Scientist: The target is a PilZ domain-containing protein from Vibrionaceae, with this sequence: MEQKKSQQQAQDTDQEEEEQKRSFFRLRYLEQDMPFIVCGNSTFKVCEVSEHGIRISVKDKVEPEEPVAGTIQFESGVWEIQGRTIRREEDELIIQLFQPIELKLINGEQLRLRRKYSRD

The starting binder is a nanobody, numbered sequentially along its chain: QWQLVESGGGLVQAGGSLRLSCTASGFTSPPKDMGWYRQTAGNEREWVALIKLGGSAYYADSVKGRFTISRDNAKNTVYLQMNSLKPEDTAVYYCTAAIKIGRRLSYLYWGQGTPVTVSS

Modelled complex:
């Protein structure tokens, strides 16, 4: 019990530091907005994207094999990725990408979400 | 001048079946991937199924075992056979086609959508 508390607090601190070190093009999705990644015979919701990393939900699913290879289905385009798992946080798998996501895809996602949640 | 035209939507009772089709025209190169998304009122588009040029098919967990995607490459047409329909399958169904424009990048084209209503 105390071990779980310490691990959770350390993970939270590390996550905040990682966020400060990440690219300015980091995007966290609400569950209803999450795109999908197709890996082998499986699909996963994408919880977060950045230029050099993604988080995917592995809740109730078998984790993808390494290296993680697949396609992210963004509304404006499809990106083929390869990457490695660097850690797991609860039901989310954090993957470092070997090639960065093209910024216009991330910008397109930011615009999509802005339009969706804008009154205008 | 890409154009995707869906057909086959309509009203059906729960437990029933529908077959959607979508024909792609205006391509200078064949689509790599074709697929289907759906959108319910007040929500974002949700991925449903994807079929690659080679015939490999992928499905969202919510439709596995009930929906079957297929394609006729000679006609640039994709089909979605929807069986055992449920009221929660009610949505506007959008055809998509992915056209490769770079080594890892494909542009995703969207149809206008075809409404499907499943009554209880």
């Amino acid at each position: 019990m105390e071990q779980k508390k310490s691990q959770q607090q350390a993970q939270d601190t590390d996550q905040e530091e990682e966020e400060q070190k990440r690219s300015f093009f980091r995007l966290r999705y609400l569950e209803q907005d999450m795109p999908f990644i197709v890996c082998g015979n499986s699909t996963f919701k994408v919880c977060e994207v950045s230029e050099h990393g993604i988080r995917i939900s592995v809740k109730d699913k078998v984790e993808p094999e390494e290296p993680v290879a697949g396609t992210i289905q963004f509304e404006s385009g499809v990106w083929e990725i390869q990457g490695r798992t660097i850690r797991r946080e609860e039901d989310e798998l954090i993957i470092q990408l070997f090639q960065p996501i093209e910024l216009k895809l991330i910008n397109g996602e930011q615009l999509r979400l802005r339009r969706k949640y804008s009154r205008d | 001048q890409w154009q995707l035209v869906e057909s086959g939507g309509g009203l059906v009772q729960a437990g029933g079946s529908l077959r959607l089709s979508c024909t792609a025209s205006g391509f200078t190169s064949p689509p790599k991937d074709m697929g289907w998304y759906r959108q319910t009122a007040g929500n974002e588009r949700e991925w449903v199924a994807l079929i690659k040029l080679g015939g490999s098919a992928y499905y969202a967990d919510s439709v596995k075992g009930r929906f079957t995607i297929s394609r006729d490459n000679a006609k640039n047409t994709v089909y979605l056979q929807m069986n055992s329909l449920k009221p929660e399958d009610t949505a506007v169904y959008y055809c998509t086609a992915a056209i490769k424009i770079g080594r890892r990048l494909s542009y995703l084209y969207w149809g206008q959508g075809t409404p499907v209503t499943v009554s209880s």

Colleague: None of these binders has been made or tested, so all structures and outcomes are predictions.

Scientist: The first candidate changes the binder's CDR3 loop: Arg104 to Phe, Leu105 to Met and Ser106 to Phe. What do the original residues touch?

Colleague: Arg104 lies against the target's Trp79, Glu80 and Gln99, and Leu105 against Trp79 and the target's own Leu105. The backbones of Arg104 and Ser106 hydrogen-bond to those of target Glu80 and Val78, respectively. The candidate ranks lower and has no reliable placement on the target. The new side chains may disturb that backbone pairing, though their effects cannot be separated.

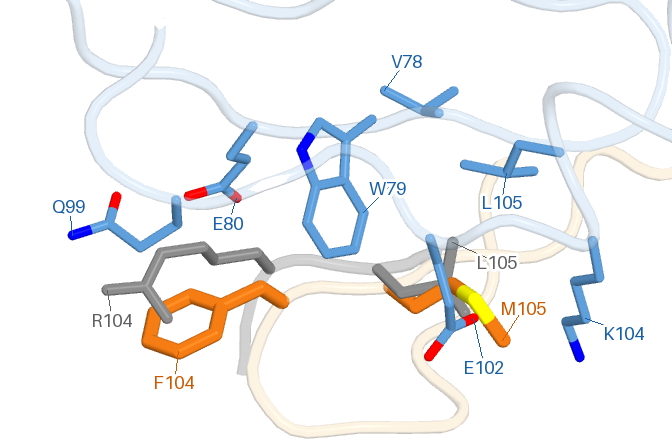
Arg104 to Phe and Leu105 to Met are overlaid on the earlier pose, with old side chains gray, new ones orange and target residues, including Val78, Trp79 and Glu80, blue. In every panel, a dashed line is a polar contact in that particular model; the text counts only contacts that most of the models share.

Scientist: What about Pro30 to Thr and Asp33 to Leu in CDR1, with Tyr107 to Asp in CDR3?

Colleague: Neither CDR1 residue keeps a target contact, and Tyr107 only grazes the target's Ser76 and Gly77. This candidate comes out behind, so the start remains the baseline. Its binding geometry is uncertain, and the old contacts do not explain the drop.

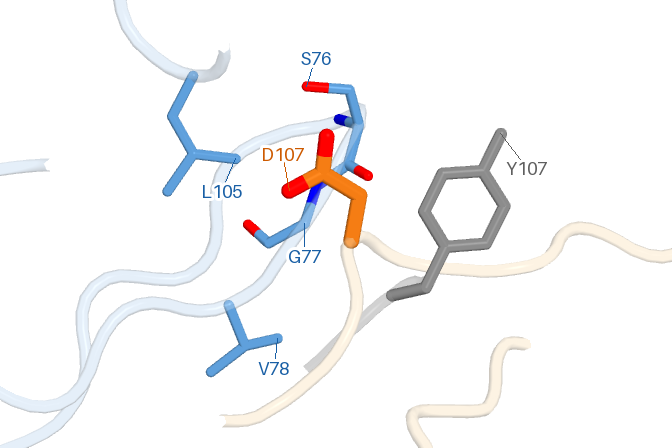
Tyr107 to Asp is overlaid on the earlier pose near target Ser76, Gly77 and Val78.

Scientist: And Tyr58 to Ile in CDR2, with Leu105 to Ile in CDR3?

Colleague: Tyr58 rests on the target's Val38 and Asn41 and hydrogen-bonds to the Gly40 backbone, while binder Leu105 meets target Trp79 and Leu105. The pair is predicted to bind worse, with no dependable pose. Losing the tyrosine hydroxyl could matter, as could branching closer to the backbone at position 105.

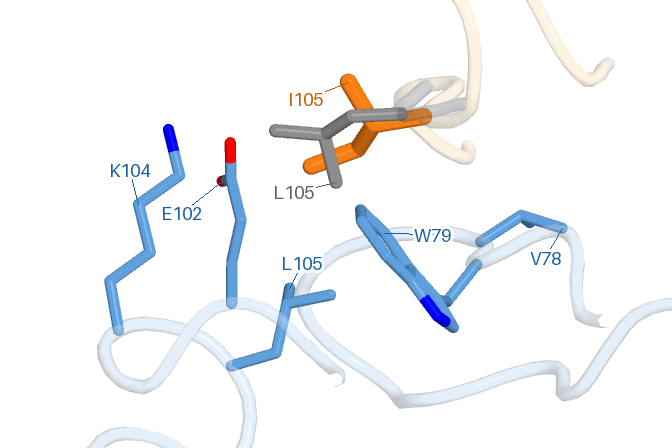
Leu105 to Ile is shown with target Trp79, Lys104 and Leu105.

Scientist: How does the binder fare with Tyr107 to Glu alone?

Colleague: The tyrosine just brushes target Ser76 and Gly77. This candidate ranks far higher and becomes the baseline. Glu107 has no persistent partner on the target, so contacts do not account for the gain. Perhaps a flexible, charged side chain suits this spot better than a ring with little to rest against.

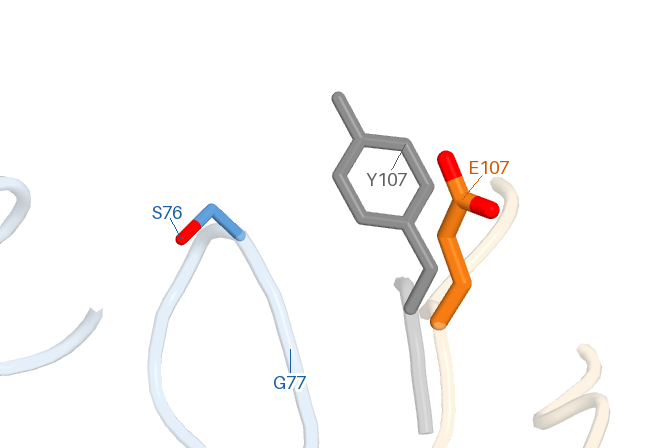
Tyr107 to Glu is shown beside target Ser76 and Gly77.

Scientist: With Glu107 in place, what do Arg104 to Leu and Leu108 to Tyr do in CDR3?

Colleague: Arg104 contacts target Trp79, Glu80 and Gln99, and Leu108 leans on target Val78. The modelled interface deteriorates sharply, and no clear pose emerges. Leucine lacks arginine's reach and charge, and tyrosine may be too bulky beside the target strand. Either could be responsible.

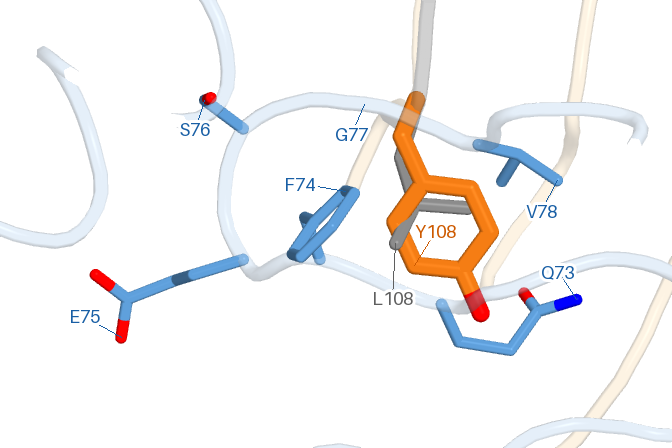
Leu108 to Tyr is overlaid on the earlier pose near target Gln73, Phe74 and Val78.

Scientist: Suppose the substitutions are Arg104 to Gly and Leu108 to Pro?

Colleague: The same contacts along the target strand, from Val78 to Glu80, are involved. The candidate ranks far lower and cannot be placed with confidence. Glycine loosens a backbone, while proline constrains it and removes a hydrogen-bond donor, so CDR3 may lose the shape that fits this strand.

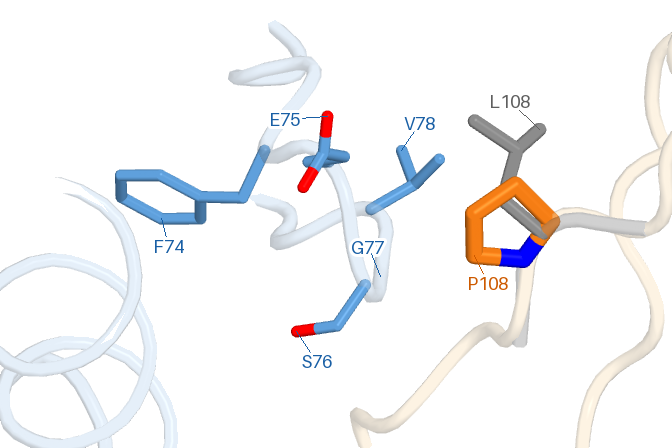
Leu108 to Pro is overlaid on the earlier pose beside target Phe74 through Val78.

Scientist: What happens with the binder's Tyr58 to Gln and Ser106 to Ile?

Colleague: In the baseline, Tyr58 covers target Val38, Gly40 and Asn41, and Ser106 pairs its backbone with target Val78. Predicted binding is much worse, and the new contacts are unresolved. Glutamine gives up a broad aromatic surface, and isoleucine may crowd the paired backbones.

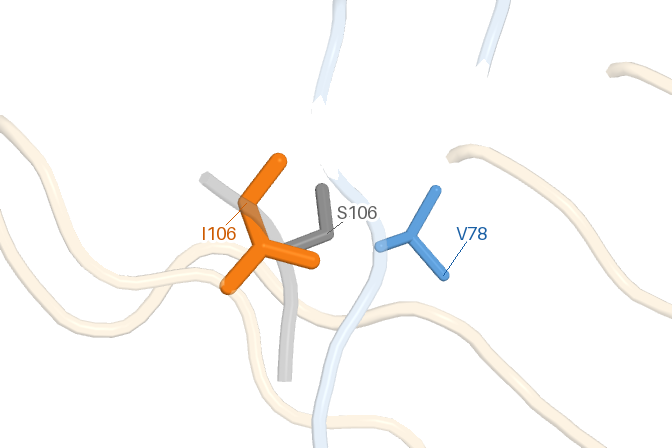
Ser106 to Ile is overlaid on the earlier pose next to target Val78.

Scientist: And the binder's Leu108 to Glu by itself?

Colleague: That leucine sits against target Val78. The candidate falls far behind in the prediction, without a settled pose. As a single substitution, it shows that position 108 matters in its own right. A carboxylate is probably costly beside valine, which cannot replace the water a charge would shed.

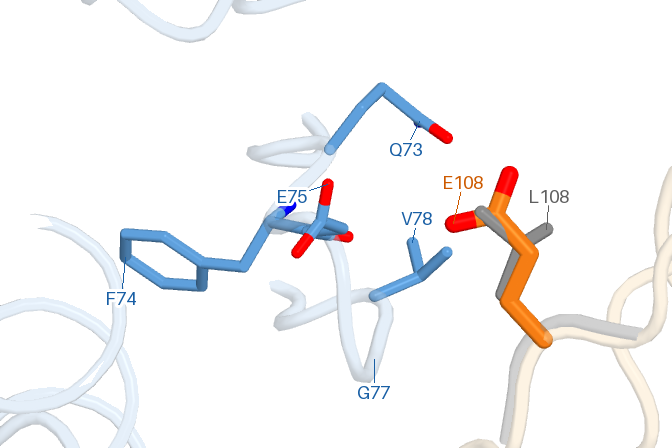
Leu108 to Glu is overlaid on the earlier pose near target Gln73, Glu75 and Val78.

Scientist: How about Tyr59 to Thr in CDR2 and Ile101 to Thr in CDR3?

Colleague: Neither original residue touches the target consistently. The modelled interface improves, and both substitutions join Glu107 in the baseline. The threonines make no lasting contact either, but Glu107 gains a salt bridge to target Lys104, while the binder's framework Glu44 loses one to target Lys116. The benefit may be indirect, through loop positioning, and cannot be assigned to either threonine.

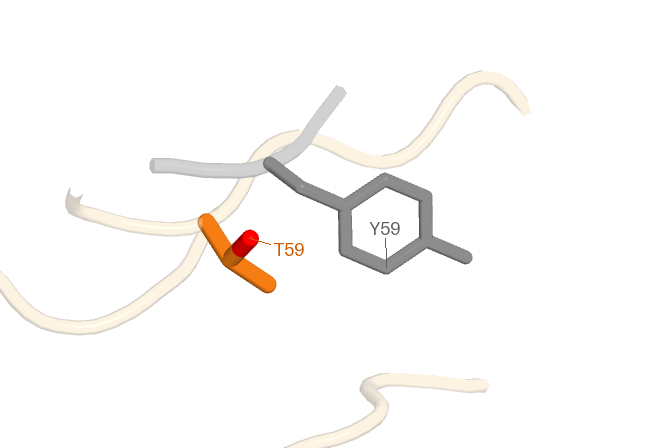
Tyr59 to Thr is shown with no target residue close enough to draw.

Scientist: What does Lys52 to Phe do in CDR2?

Colleague: Lys52 makes only glancing contact with target Val38. The candidate is predicted to bind far worse, and its position on the target is unclear. So faint a contact hardly explains that, although a rigid ring might not fit where a flexible lysine does.

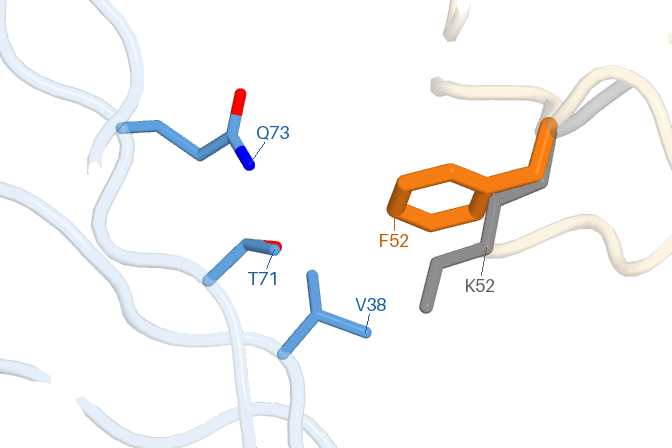
Lys52 to Phe is overlaid on the earlier pose near target Val38, Thr71 and Gln73.

Scientist: And Leu105 to Pro with Leu108 to Ala in CDR3?

Colleague: Binder Leu105 nestles against target Trp79 and Leu105, while Leu108 now skims the target from Phe74 to Val78. This ranks much lower, with no trustworthy pose. Both substitutions remove hydrophobic surface, and proline may also distort the paired backbone.

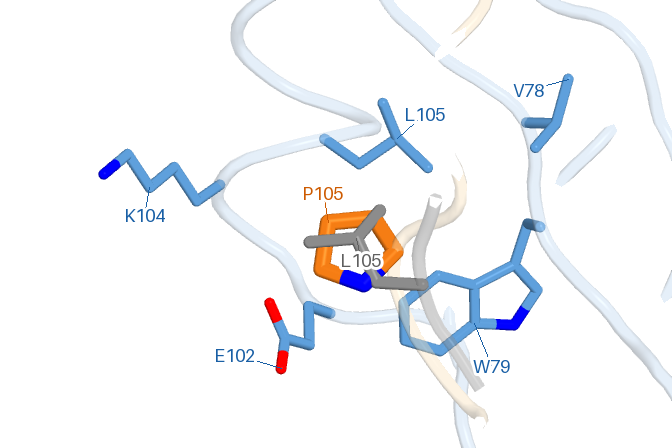
Leu105 to Pro is shown with target Val78, Trp79 and Leu105.

Scientist: What about the binder's Arg104 to Gly on its own?

Colleague: Arg104 still lies along target Trp79, Glu80 and Gln99, with its backbone bonded to Glu80. The candidate comes out behind. Glycine keeps the hydrogen bond but loses the packing, and the bridge from Glu107 to target Lys104 disappears too. The side chain therefore seems to add something beyond backbone pairing.

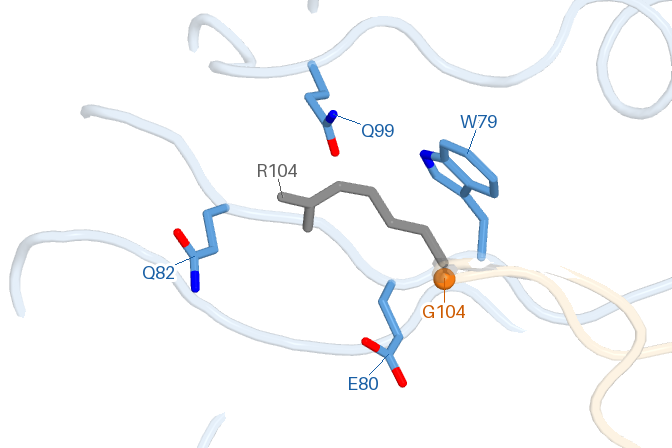
Arg104 to Gly is shown with target Trp79, Glu80 and Gln99.

Scientist: How does the binder's Glu107 to Val compare?

Colleague: Glu107 forms the salt bridge with Lys104, on a target helix. The modelled interface deteriorates. Valine finds no stable contact, which suggests that a negative charge is useful near that lysine.

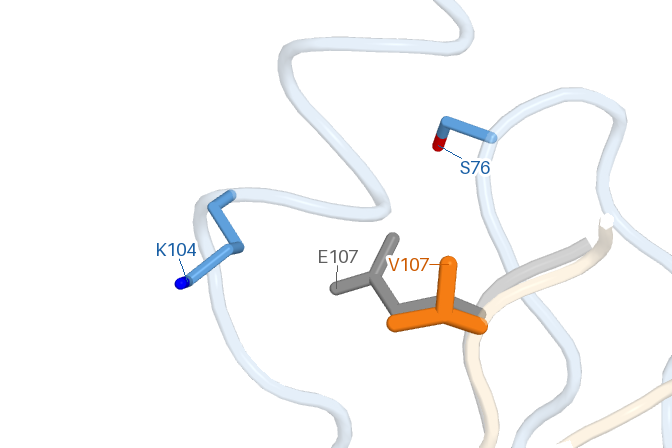
Glu107 to Val is shown with target Ser76 and Lys104.

Scientist: What if the binder takes Tyr58 to Ile and Arg104 to His?

Colleague: Here Tyr58 contacts target Val38, Asn41 and Thr43 and bonds to the Gly40 backbone, while Arg104 meets target Trp79, Glu80 and Gln99. The candidate ranks lower. Isoleucine keeps the packing but not the hydrogen bond, and binder Lys52 bonds to Gly40 instead. Histidine retains Trp79 and Glu80 but misses Gln99, and Glu107 loses its bridge to target Lys104. The shorter side chains appear to do only part of the original work.

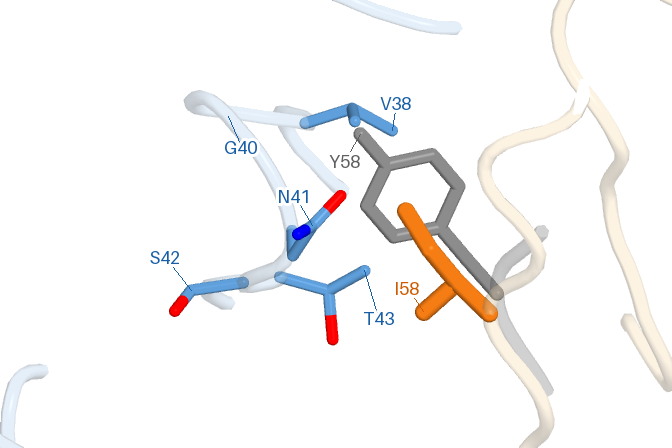
Tyr58 to Ile is shown with target Val38, Gly40, Asn41 and Thr43.

Scientist: And the binder's Thr59 to Tyr, Arg103 to Pro and Glu107 to Asp?

Colleague: Thr59 has no regular contact, Arg103 grazes target Glu80, and Glu107 bridges to target Lys104. This candidate comes out ahead in the prediction and becomes the baseline. The new residues touch the target only lightly: Tyr59 at Thr43, Pro103 at Glu80, and Asp107 at Ser76, Gly77 and Lys104, without the salt bridge. Elsewhere, binder Tyr37 gains a hydrogen bond to target Gln73, binder Leu50 settles against target Val38, and binder Leu105 reaches target Lys104. The nanobody may seat more closely overall, but no single substitution can take the credit.

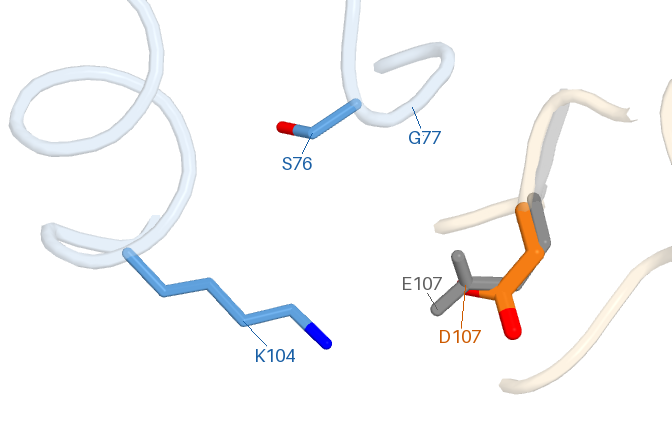
Glu107 to Asp is shown with target Ser76, Gly77 and Lys104.

Scientist: What does the binder's Leu105 to Thr do from there?

Colleague: That leucine is tucked against target Trp79, Lys104 and Leu105. The candidate ranks far lower. Threonine keeps only Trp79. Binder Tyr37 and Leu108 lose their contacts with target Gln73, Leu50 loses target Val38, and Glu44 comes near the like-charged target Glu75. A short, polar side chain probably cannot fill this site, letting the wider interface shift.

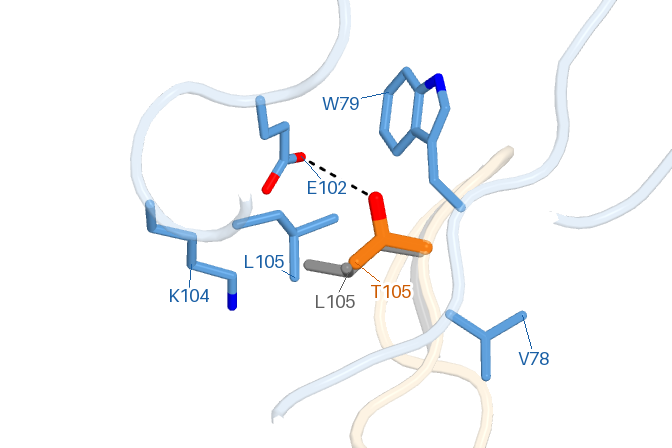
Leu105 to Thr is shown with target Trp79, Lys104 and Leu105.

Scientist: Which design is best overall?

Colleague: It is the one carrying Ile101 to Thr, Arg103 to Pro and Tyr107 to Asp, with position 59 back at tyrosine. It ranks far higher than the start, and its interface is predicted with confidence. Its sequence is: QWQLVESGGGLVQAGGSLRLSCTASGFTSPPKDMGWYRQTAGNEREWVALIKLGGSAYYADSVKGRFTISRDNAKNTVYLQMNSLKPEDTAVYYCTAAIKTGPRLSDLYWGQGTPVTVSS

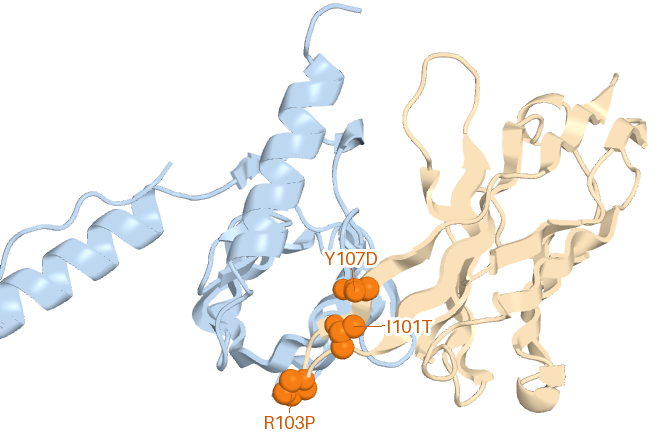
The whole final complex shows the target in pale blue, the binder in pale orange and side chains that differ from the start as orange spheres.

Scientist: So what does this target want from a binder?

Colleague: The predictions favor a CDR3 whose backbone pairs with target Glu80 and Val78 through positions 104 and 106. They prefer arginine's long side chain at 104 and leucine at 105, against target Trp79. Leucine is also preferred at 108, and a small serine seems to suit 106, though it is never changed alone. At 107 they favor an acidic residue, with or without a salt bridge.

Outside CDR3, the favored design keeps Tyr58 for its ring and hydrogen bond, and a flexible Lys52. Its Trp47 and Leu50 cover the patch around target Phe36, and Tyr37 bonds to target Gln73. Glu44 pairs with target Arg112 and Lys116, and Lys32 with target Glu80. Those five binder positions are never varied, so their importance rests on modelled contacts alone.

The single substitutions to avoid are glycine at 104, threonine at 105, valine at 107, glutamate at 108 and phenylalanine at 52. Proline at 105 or 108, bulk at 106 and replacing Tyr58 also look unfavorable, although that evidence comes only from combined substitutions.